User: The target is a SET domain-containing protein from Brevibacillus: MLRIEYIEGKGRGVIAAKNIKQGTIIERSPVIVIPQNEIPYIFNTVLINYSFSWGSNETAIALGCGSLYNHSYHPNATYYTRIDDMCIVFQALENIQAGQEITIDYGWHPNAFVWE

The starting minibinder is: SEEGLENFFAQFPKAMRILYDYYENQLRQAGGDKEERKAILEEFEEIKEGMVERYAKRFMREFLGIDN

Backbone model:
């Protein structure tokens, strides 16, 4: 059970509505896939803030709570794509208490990619 | 707050990952074509600059109370 709440300074976030045991699948979020040729249309829109890399050359918006999980460098959850199932899976890395925010590591650091 | 700043500053690299992955694919498809590569990099820089500006304006508004 999940609920969406406003968290001061972070916008909306996803809160555990009950205790969640380590290793539990928190959510299987269906995705809307944005084909490679359509990706440039989202760079200057709000959608870029909710996007996940998808496959080798696409991006995706996760439904349910999937695009609403906030970041932490000390997350209590992880995520991975299931291309064949058209979903992103969120899984508890540790026990999560009811009332705690569920967070993931977005997996990108400033200046991690340099070319030109 | 510290958590709010951490979350905000993670959003920009997340968006940049999508941007970089897209243009990296475009460069790979162009191969050694110097004209095509130049056009791709110019487009990348324009989009990147716009994204940086929007994130900076949002930071000023949300954390410093400055409306631009």

Reply: Every structure and binding outcome discussed here is a computational prediction, not a measurement.

User: Estimate whether Glu3→Gln/Ile47→Phe/Tyr55→Ser in the binder improves, impairs, or maintains binding.

Reply: It likely impairs binding, so the starting design stays. Phe47 rests against the target's Phe43 as isoleucine did, but Ser55 loses tyrosine's hydrogen bond to target Asn49, probably because it is too short. Hydrogen bonds to target Asn70 and Tyr73 also disappear.

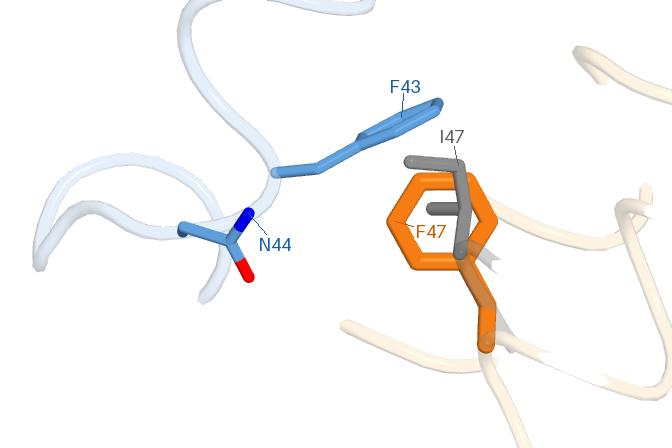
Binder Ile47→Phe, with the old side chain in gray, the new one in orange, and target Phe43 and Asn44 in blue. These views use one predicted model apiece and draw its polar contacts as dashes; the text follows the consensus of the predictions, so the two can differ.

User: Tell me whether the Tyr22→Phe/Leu27→Ile variant gains or loses affinity for the target.

Reply: It loses predicted affinity. Phe22 keeps tyrosine's contacts with target Gln36, Ile39, Pro40 and Phe43, while Ile27 loses leucine's contact with target Trp115. Either that loss or the missing hydroxyl could matter.

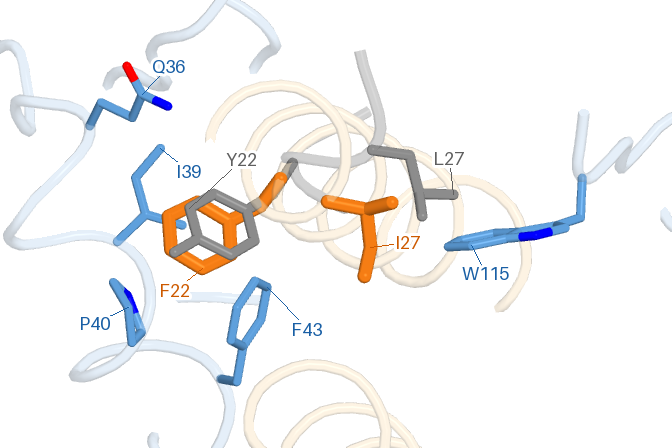
Binder Tyr22→Phe/Leu27→Ile with target Gln36, Ile39, Pro40, Phe43 and Trp115.

User: What's Lys14→Val/Arg54→Lys likely to do to binding?

Reply: Likely diminish it. Val14 still meets target Tyr106, and the hydrogen bond from binder position 54 moves from the backbone of target Phe43 to that of Asn44. These small shifts don't clearly explain the drop, though valine's poor fit to helices may contribute.

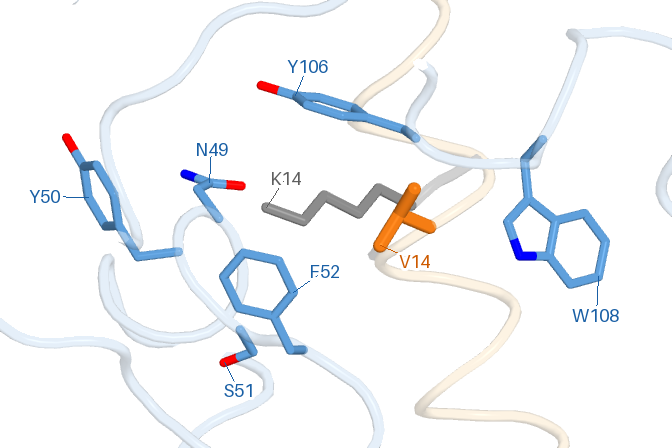
Binder Lys14→Val with target Asn49, Ser51, Tyr106 and Trp108.

User: Can I order Tyr20→Phe/Tyr55→Leu/Arg58→Tyr without worrying about losing binding?

Reply: No, binding likely drops. Originally, Tyr20 lies against target Phe113 and Trp115, while Tyr55 hydrogen-bonds to target Asn49 and Arg58 grazes it. Leucine cannot make that bond, but the variant has no reliable placement on the target, so its contacts are unknown.

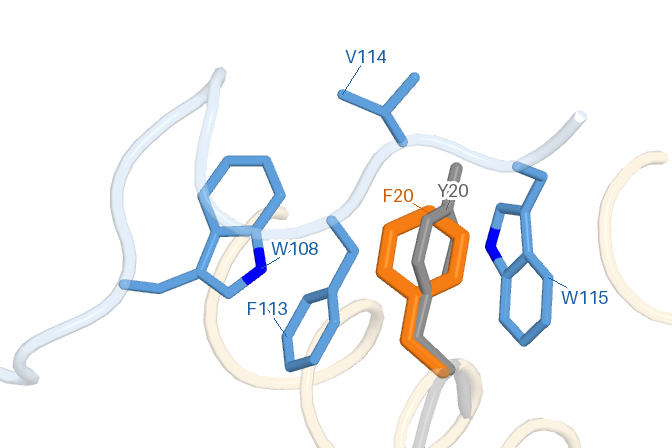
Binder Tyr20→Phe with target Trp108, Phe113, Val114 and Trp115.

User: True or false: Glu3→Gln/Glu24→Arg/Gln26→Ile would boost the binder's affinity for the target.

Reply: True, predicted affinity goes up, making this the best design so far. Ile26 sits against target Gln36, which glutamine only brushed. Arg24 has less contact with target Phe113 than glutamate had, and position 3 stays peripheral. Binder Gln29 and Arg37 gain hydrogen bonds to target Gln36 and the Trp115 backbone, respectively. A closer fit around Gln36 may help, but no substitution is isolated.

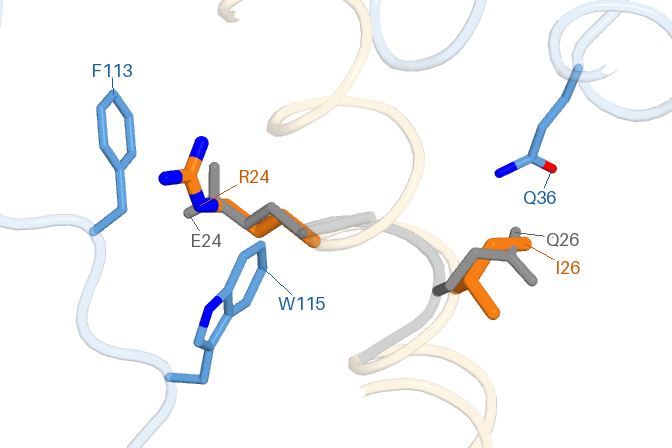
Binder Glu24→Arg/Gln26→Ile with target Gln36, Phe113 and Trp115.

User: Estimate whether Gln11→Asp/Asn25→Arg improves, impairs, or maintains binding.

Reply: It likely impairs binding severely. Before the change, Gln11 skims target Tyr106, and Asn25 touches target Asn57 and hydrogen-bonds to the Ser56 backbone. Arginine may be too long for that role, but the new complex is too uncertain to tell.

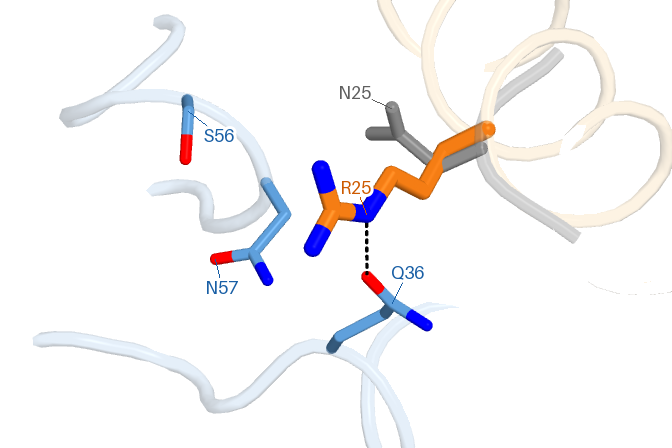
Binder Asn25→Arg with target Gln36, Ser56 and Asn57.

User: Tell me whether the Gln3→Glu/Pro13→Lys variant gains or loses affinity.

Reply: It gains predicted affinity, and both substitutions carry forward, restoring the original Glu3. Position 3 still grazes target Lys10, and position 13 still meets target Trp108. Binder Lys14 gains a hydrogen bond to the target's Ser51 backbone, although binder Asn25 and Arg37 lose contacts with target Asn57 and Trp115. Removing proline plausibly steadies the first helix, since proline lacks the backbone hydrogen that helices use.

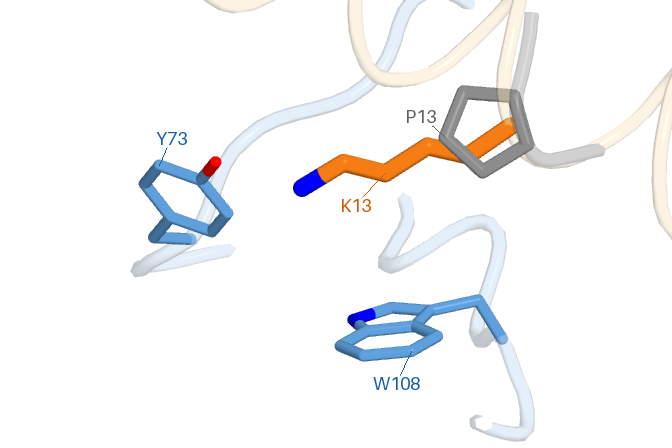
Binder Pro13→Lys with target Tyr73 and Trp108.

User: What's Ala10→Gly/Arg54→Gln likely to do to binding?

Reply: Likely nothing, so neither is kept. Gly10 loosens alanine's contact with target His71, and Gln54 loses arginine's hydrogen bonds to target Phe43 and Asn44. New contacts elsewhere, with target Ser72 and Tyr106, may compensate.

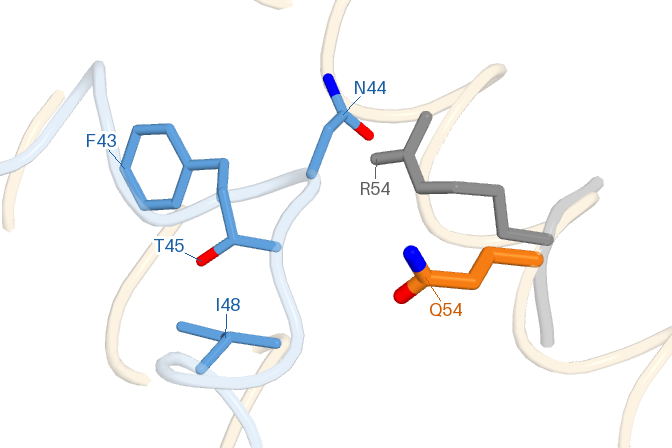
Binder Arg54→Gln with target Phe43, Asn44, Thr45 and Ile48.

User: Can I order Asn7→Gln/Leu27→Ile without worrying about losing binding?

Reply: Yes, binding is predicted to hold steady, though the best design so far is unchanged. Gln7 keeps asparagine's hydrogen bonds to target Asn70 and the His71 backbone and adds one to Tyr106, without evident benefit. Here Ile27 preserves the contact with target Trp115.

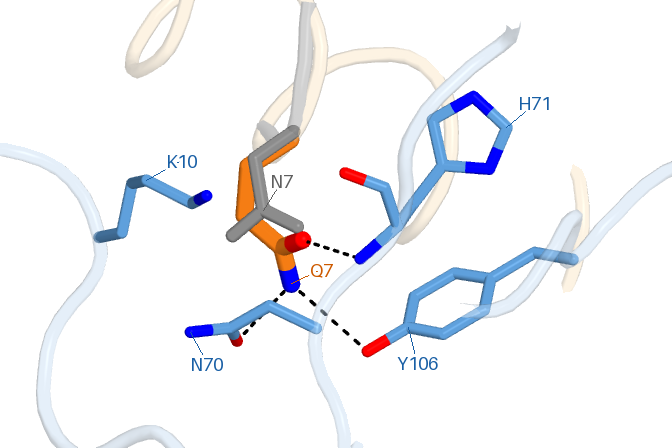
Binder Asn7→Gln with target Lys10, Asn70, His71 and Tyr106.

User: True or false: Tyr22→Met/Arg58→His would boost affinity.

Reply: False; predicted affinity falls sharply. Met22 retains target Ile39, Pro40 and Phe43 but loses Gln36, and His58 gives up a glancing contact with target Asn49. A flexible chain may cover this helical patch less well than tyrosine's broad ring, though His58 could share the blame.

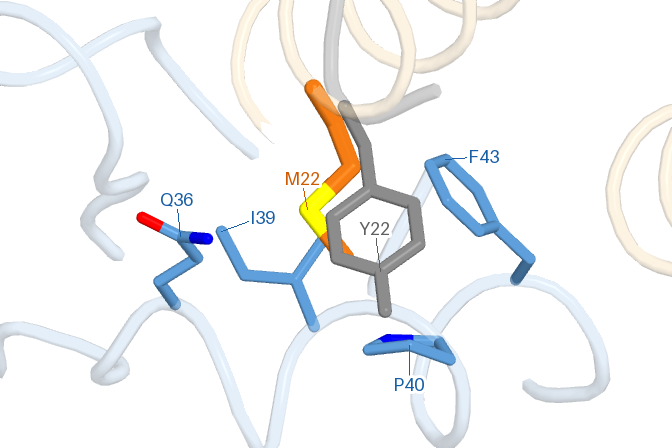
Binder Tyr22→Met with target Gln36, Ile39, Pro40 and Phe43.

User: Estimate whether Asn7→Leu/Arg24→Glu improves, impairs, or maintains binding.

Reply: It likely maintains binding and is not carried forward. Leu7 gives up asparagine's hydrogen bonds but nestles against target Lys10, Asn70, His71 and Tyr106, suggesting that packing can replace polar bonding here. Glu24 loses only arginine's faint contacts around target Trp115.

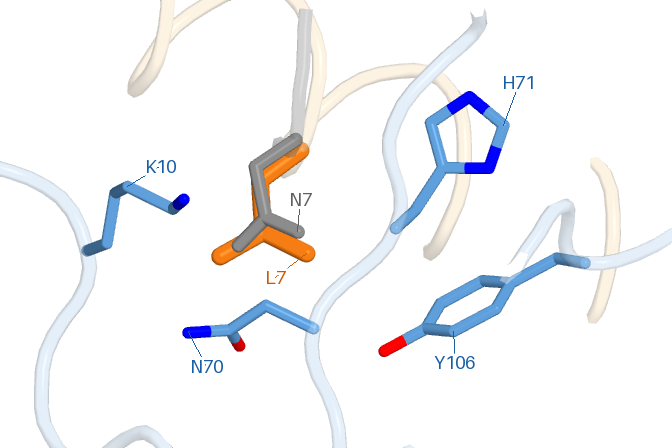
Binder Asn7→Leu with target Lys10, Asn70, His71 and Tyr106.

User: Tell me whether the Ala15→Pro/Leu19→Phe/Arg58→Trp variant gains or loses affinity.

Reply: It loses a great deal of predicted affinity. Pro15 makes fuller contact with target Ile48 than alanine did, Phe19 stays on target Phe43, and Trp58 has no lasting partner. Hydrogen bonds to target Asn70 and Phe43 vanish while others form. A proline within the first helix may distort it, though the two bulkier residues could also contribute.

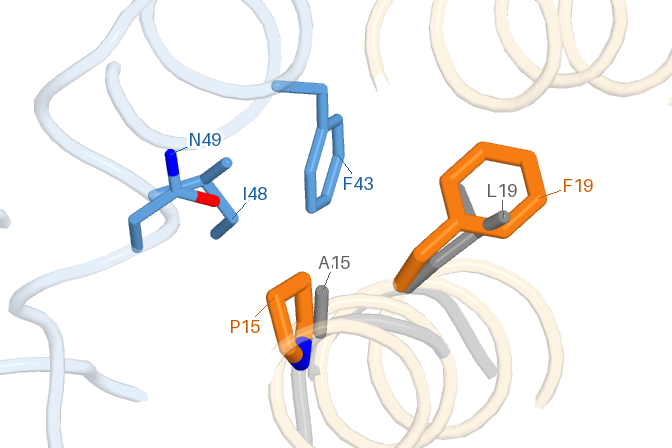
Binder Ala15→Pro/Leu19→Phe with target Phe43, Ile48 and Asn49.

User: What's Ile18→Leu/Phe44→Lys likely to do to binding?

Reply: Likely enhance it, and this becomes the best design so far. Leu18 keeps target Ile48 and Ser51 and also reaches Ser53. Binder positions 44 and 27 both let go of target Trp115, while the backbones of binder Ile47 and Met51 gain hydrogen bonds to target Asn44. Leucine's shape may fit better, or losing phenylalanine may let the second helix settle differently.

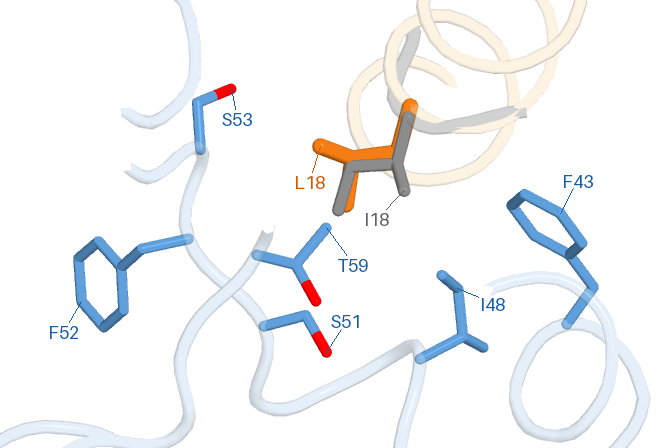
Binder Ile18→Leu with target Ile48, Ser51 and Ser53.

User: Can I order Ala10→Thr/Lys14→Ile/Tyr23→Leu without worrying about losing binding?

Reply: No, binding likely drops steeply. Ile14 touches target Tyr106 and Trp108 but cannot make lysine's hydrogen bonds to the Asn49 and Ser51 backbones. Thr10 keeps target His71 but loses Tyr106, and Leu23 loses light contacts with target Pro40 and Phe43. The missing bonds may hurt, as may two beta-branched residues in one helix.

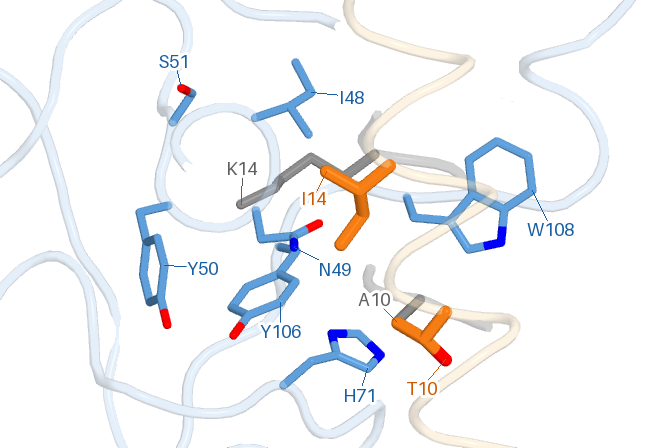
Binder Ala10→Thr/Lys14→Ile with target Asn49, Ser51, His71, Tyr106 and Trp108.

User: True or false: Ala15→Ser/Arg54→Tyr would boost affinity.

Reply: False; modelled affinity goes down. Ser15, like alanine, only skims the target. Tyr54 trades arginine's contacts with target Asn44 and Thr45 for a hydrogen bond to Asn49, and binder Ile47 loses its backbone bond to target Asn44. That may be a poor exchange.

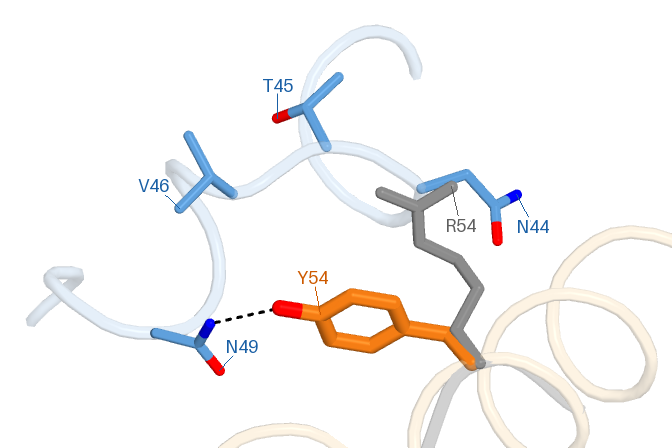
Binder Arg54→Tyr with target Asn44, Thr45, Val46 and Asn49.

User: Estimate whether Gln29→Lys/Arg54→Tyr improves, impairs, or maintains binding.

Reply: It likely impairs binding. Lys29 keeps the hydrogen bond to target Gln36, though binder Ile26 loses its contact there. Tyr54 again switches to target Asn49, and binder Ile47 again loses its bond. The repetition points toward tyrosine as a cause, without isolating it.

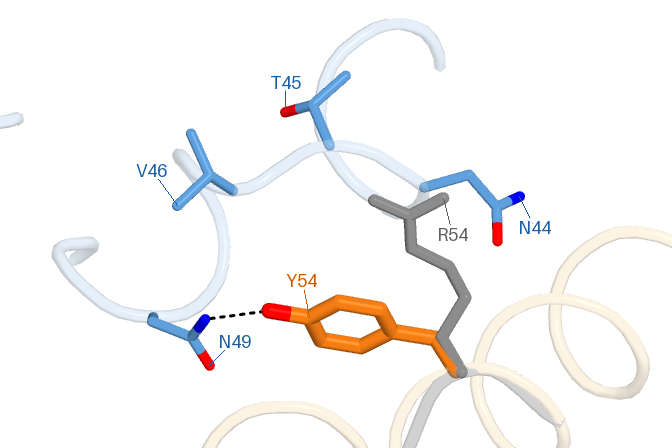
Binder Arg54→Tyr with target Asn44, Thr45, Val46 and Asn49.

User: Tell me whether the Leu18→Tyr/Leu19→Glu/Arg54→Lys variant gains or loses affinity.

Reply: It is predicted to lose affinity heavily. Beforehand, Leu18 fits against target Ile48, Ser51 and Ser53, Leu19 against target Phe43, and Arg54 against target Asn44 and Thr45. No dependable arrangement emerges for the variant, so crowding by tyrosine and a charge beside an aromatic ring are only possible explanations.

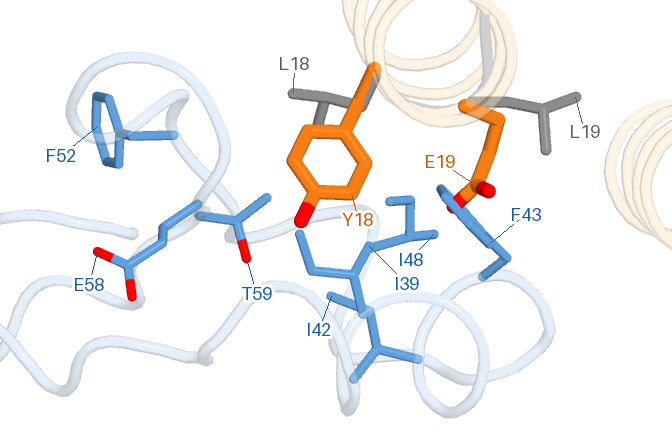
Binder Leu18→Tyr/Leu19→Glu, laid onto the earlier design's pose, with target Ile39, Phe43, Ile48 and Phe52.

User: What's Gln11→Phe/Lys14→Glu likely to do to binding?

Reply: Likely diminish it greatly. Phe11 keeps target Tyr106 and adds Asn49, but Glu14 loses the hydrogen bonds to the target's Asn49 and Ser51 backbones and only grazes Tyr106. Lysine can donate hydrogen bonds to backbone carbonyls and glutamate cannot, which plausibly contributes.

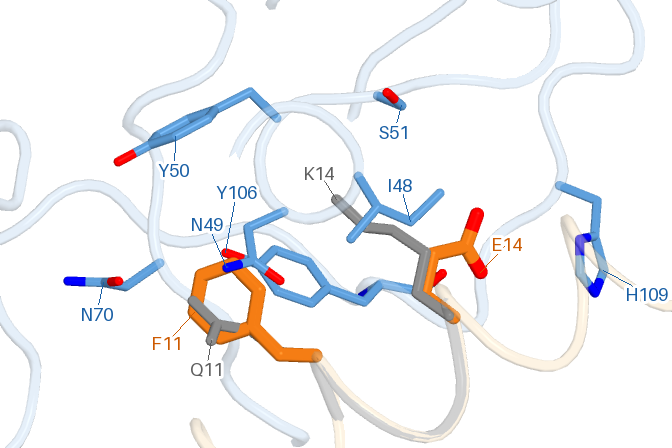
Binder Gln11→Phe/Lys14→Glu with target Asn49, Ser51, Tyr106 and His109.

User: Which design is best overall?

Reply: The one carrying Pro13→Lys/Ile18→Leu/Glu24→Arg/Gln26→Ile/Phe44→Lys, predicted to bind far better than the start: SEEGLENFFAQFKKAMRLLYDYYRNILRQAGGDKEERKAILEEKEEIKEGMVERYAKRFMREFLGIDN

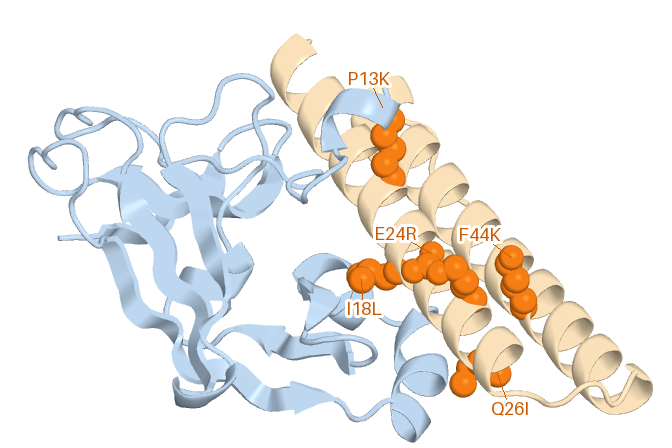
The final complex, with the target pale blue, the binder pale orange, and side chains that differ from the start as orange spheres.

User: What does this target want from a binder?

Reply: The predictions favor an unbroken first helix with nonpolar side chains against the target's Gln36 to Ile48 region. On the binder, that means leucines at 18 and 19, tyrosine at 22 and isoleucine at 26, supported by Ile47 and Met51 from the second helix. Around this core they favor hydrogen-bonding side chains: Lys14 to the target's Asn49 and Ser51 backbones, Asn25 to its Ser56 backbone, Gln29 to its Gln36, and Tyr55 to its Asn49.

Binder Glu6, Asn7 and Ala10 cover the patch around target His71, where position 7 also accepts glutamine or leucine. Binder position 54 appears to suit arginine or glutamine better than tyrosine, and close contact with target Trp115 seems dispensable.

Because the substitutions come in groups, each preference is an inference. The predictions argue against proline within the binder's first helix, replacing Lys14, Tyr22 or Tyr55, and putting a bulky ring at 18 or a charge at 19.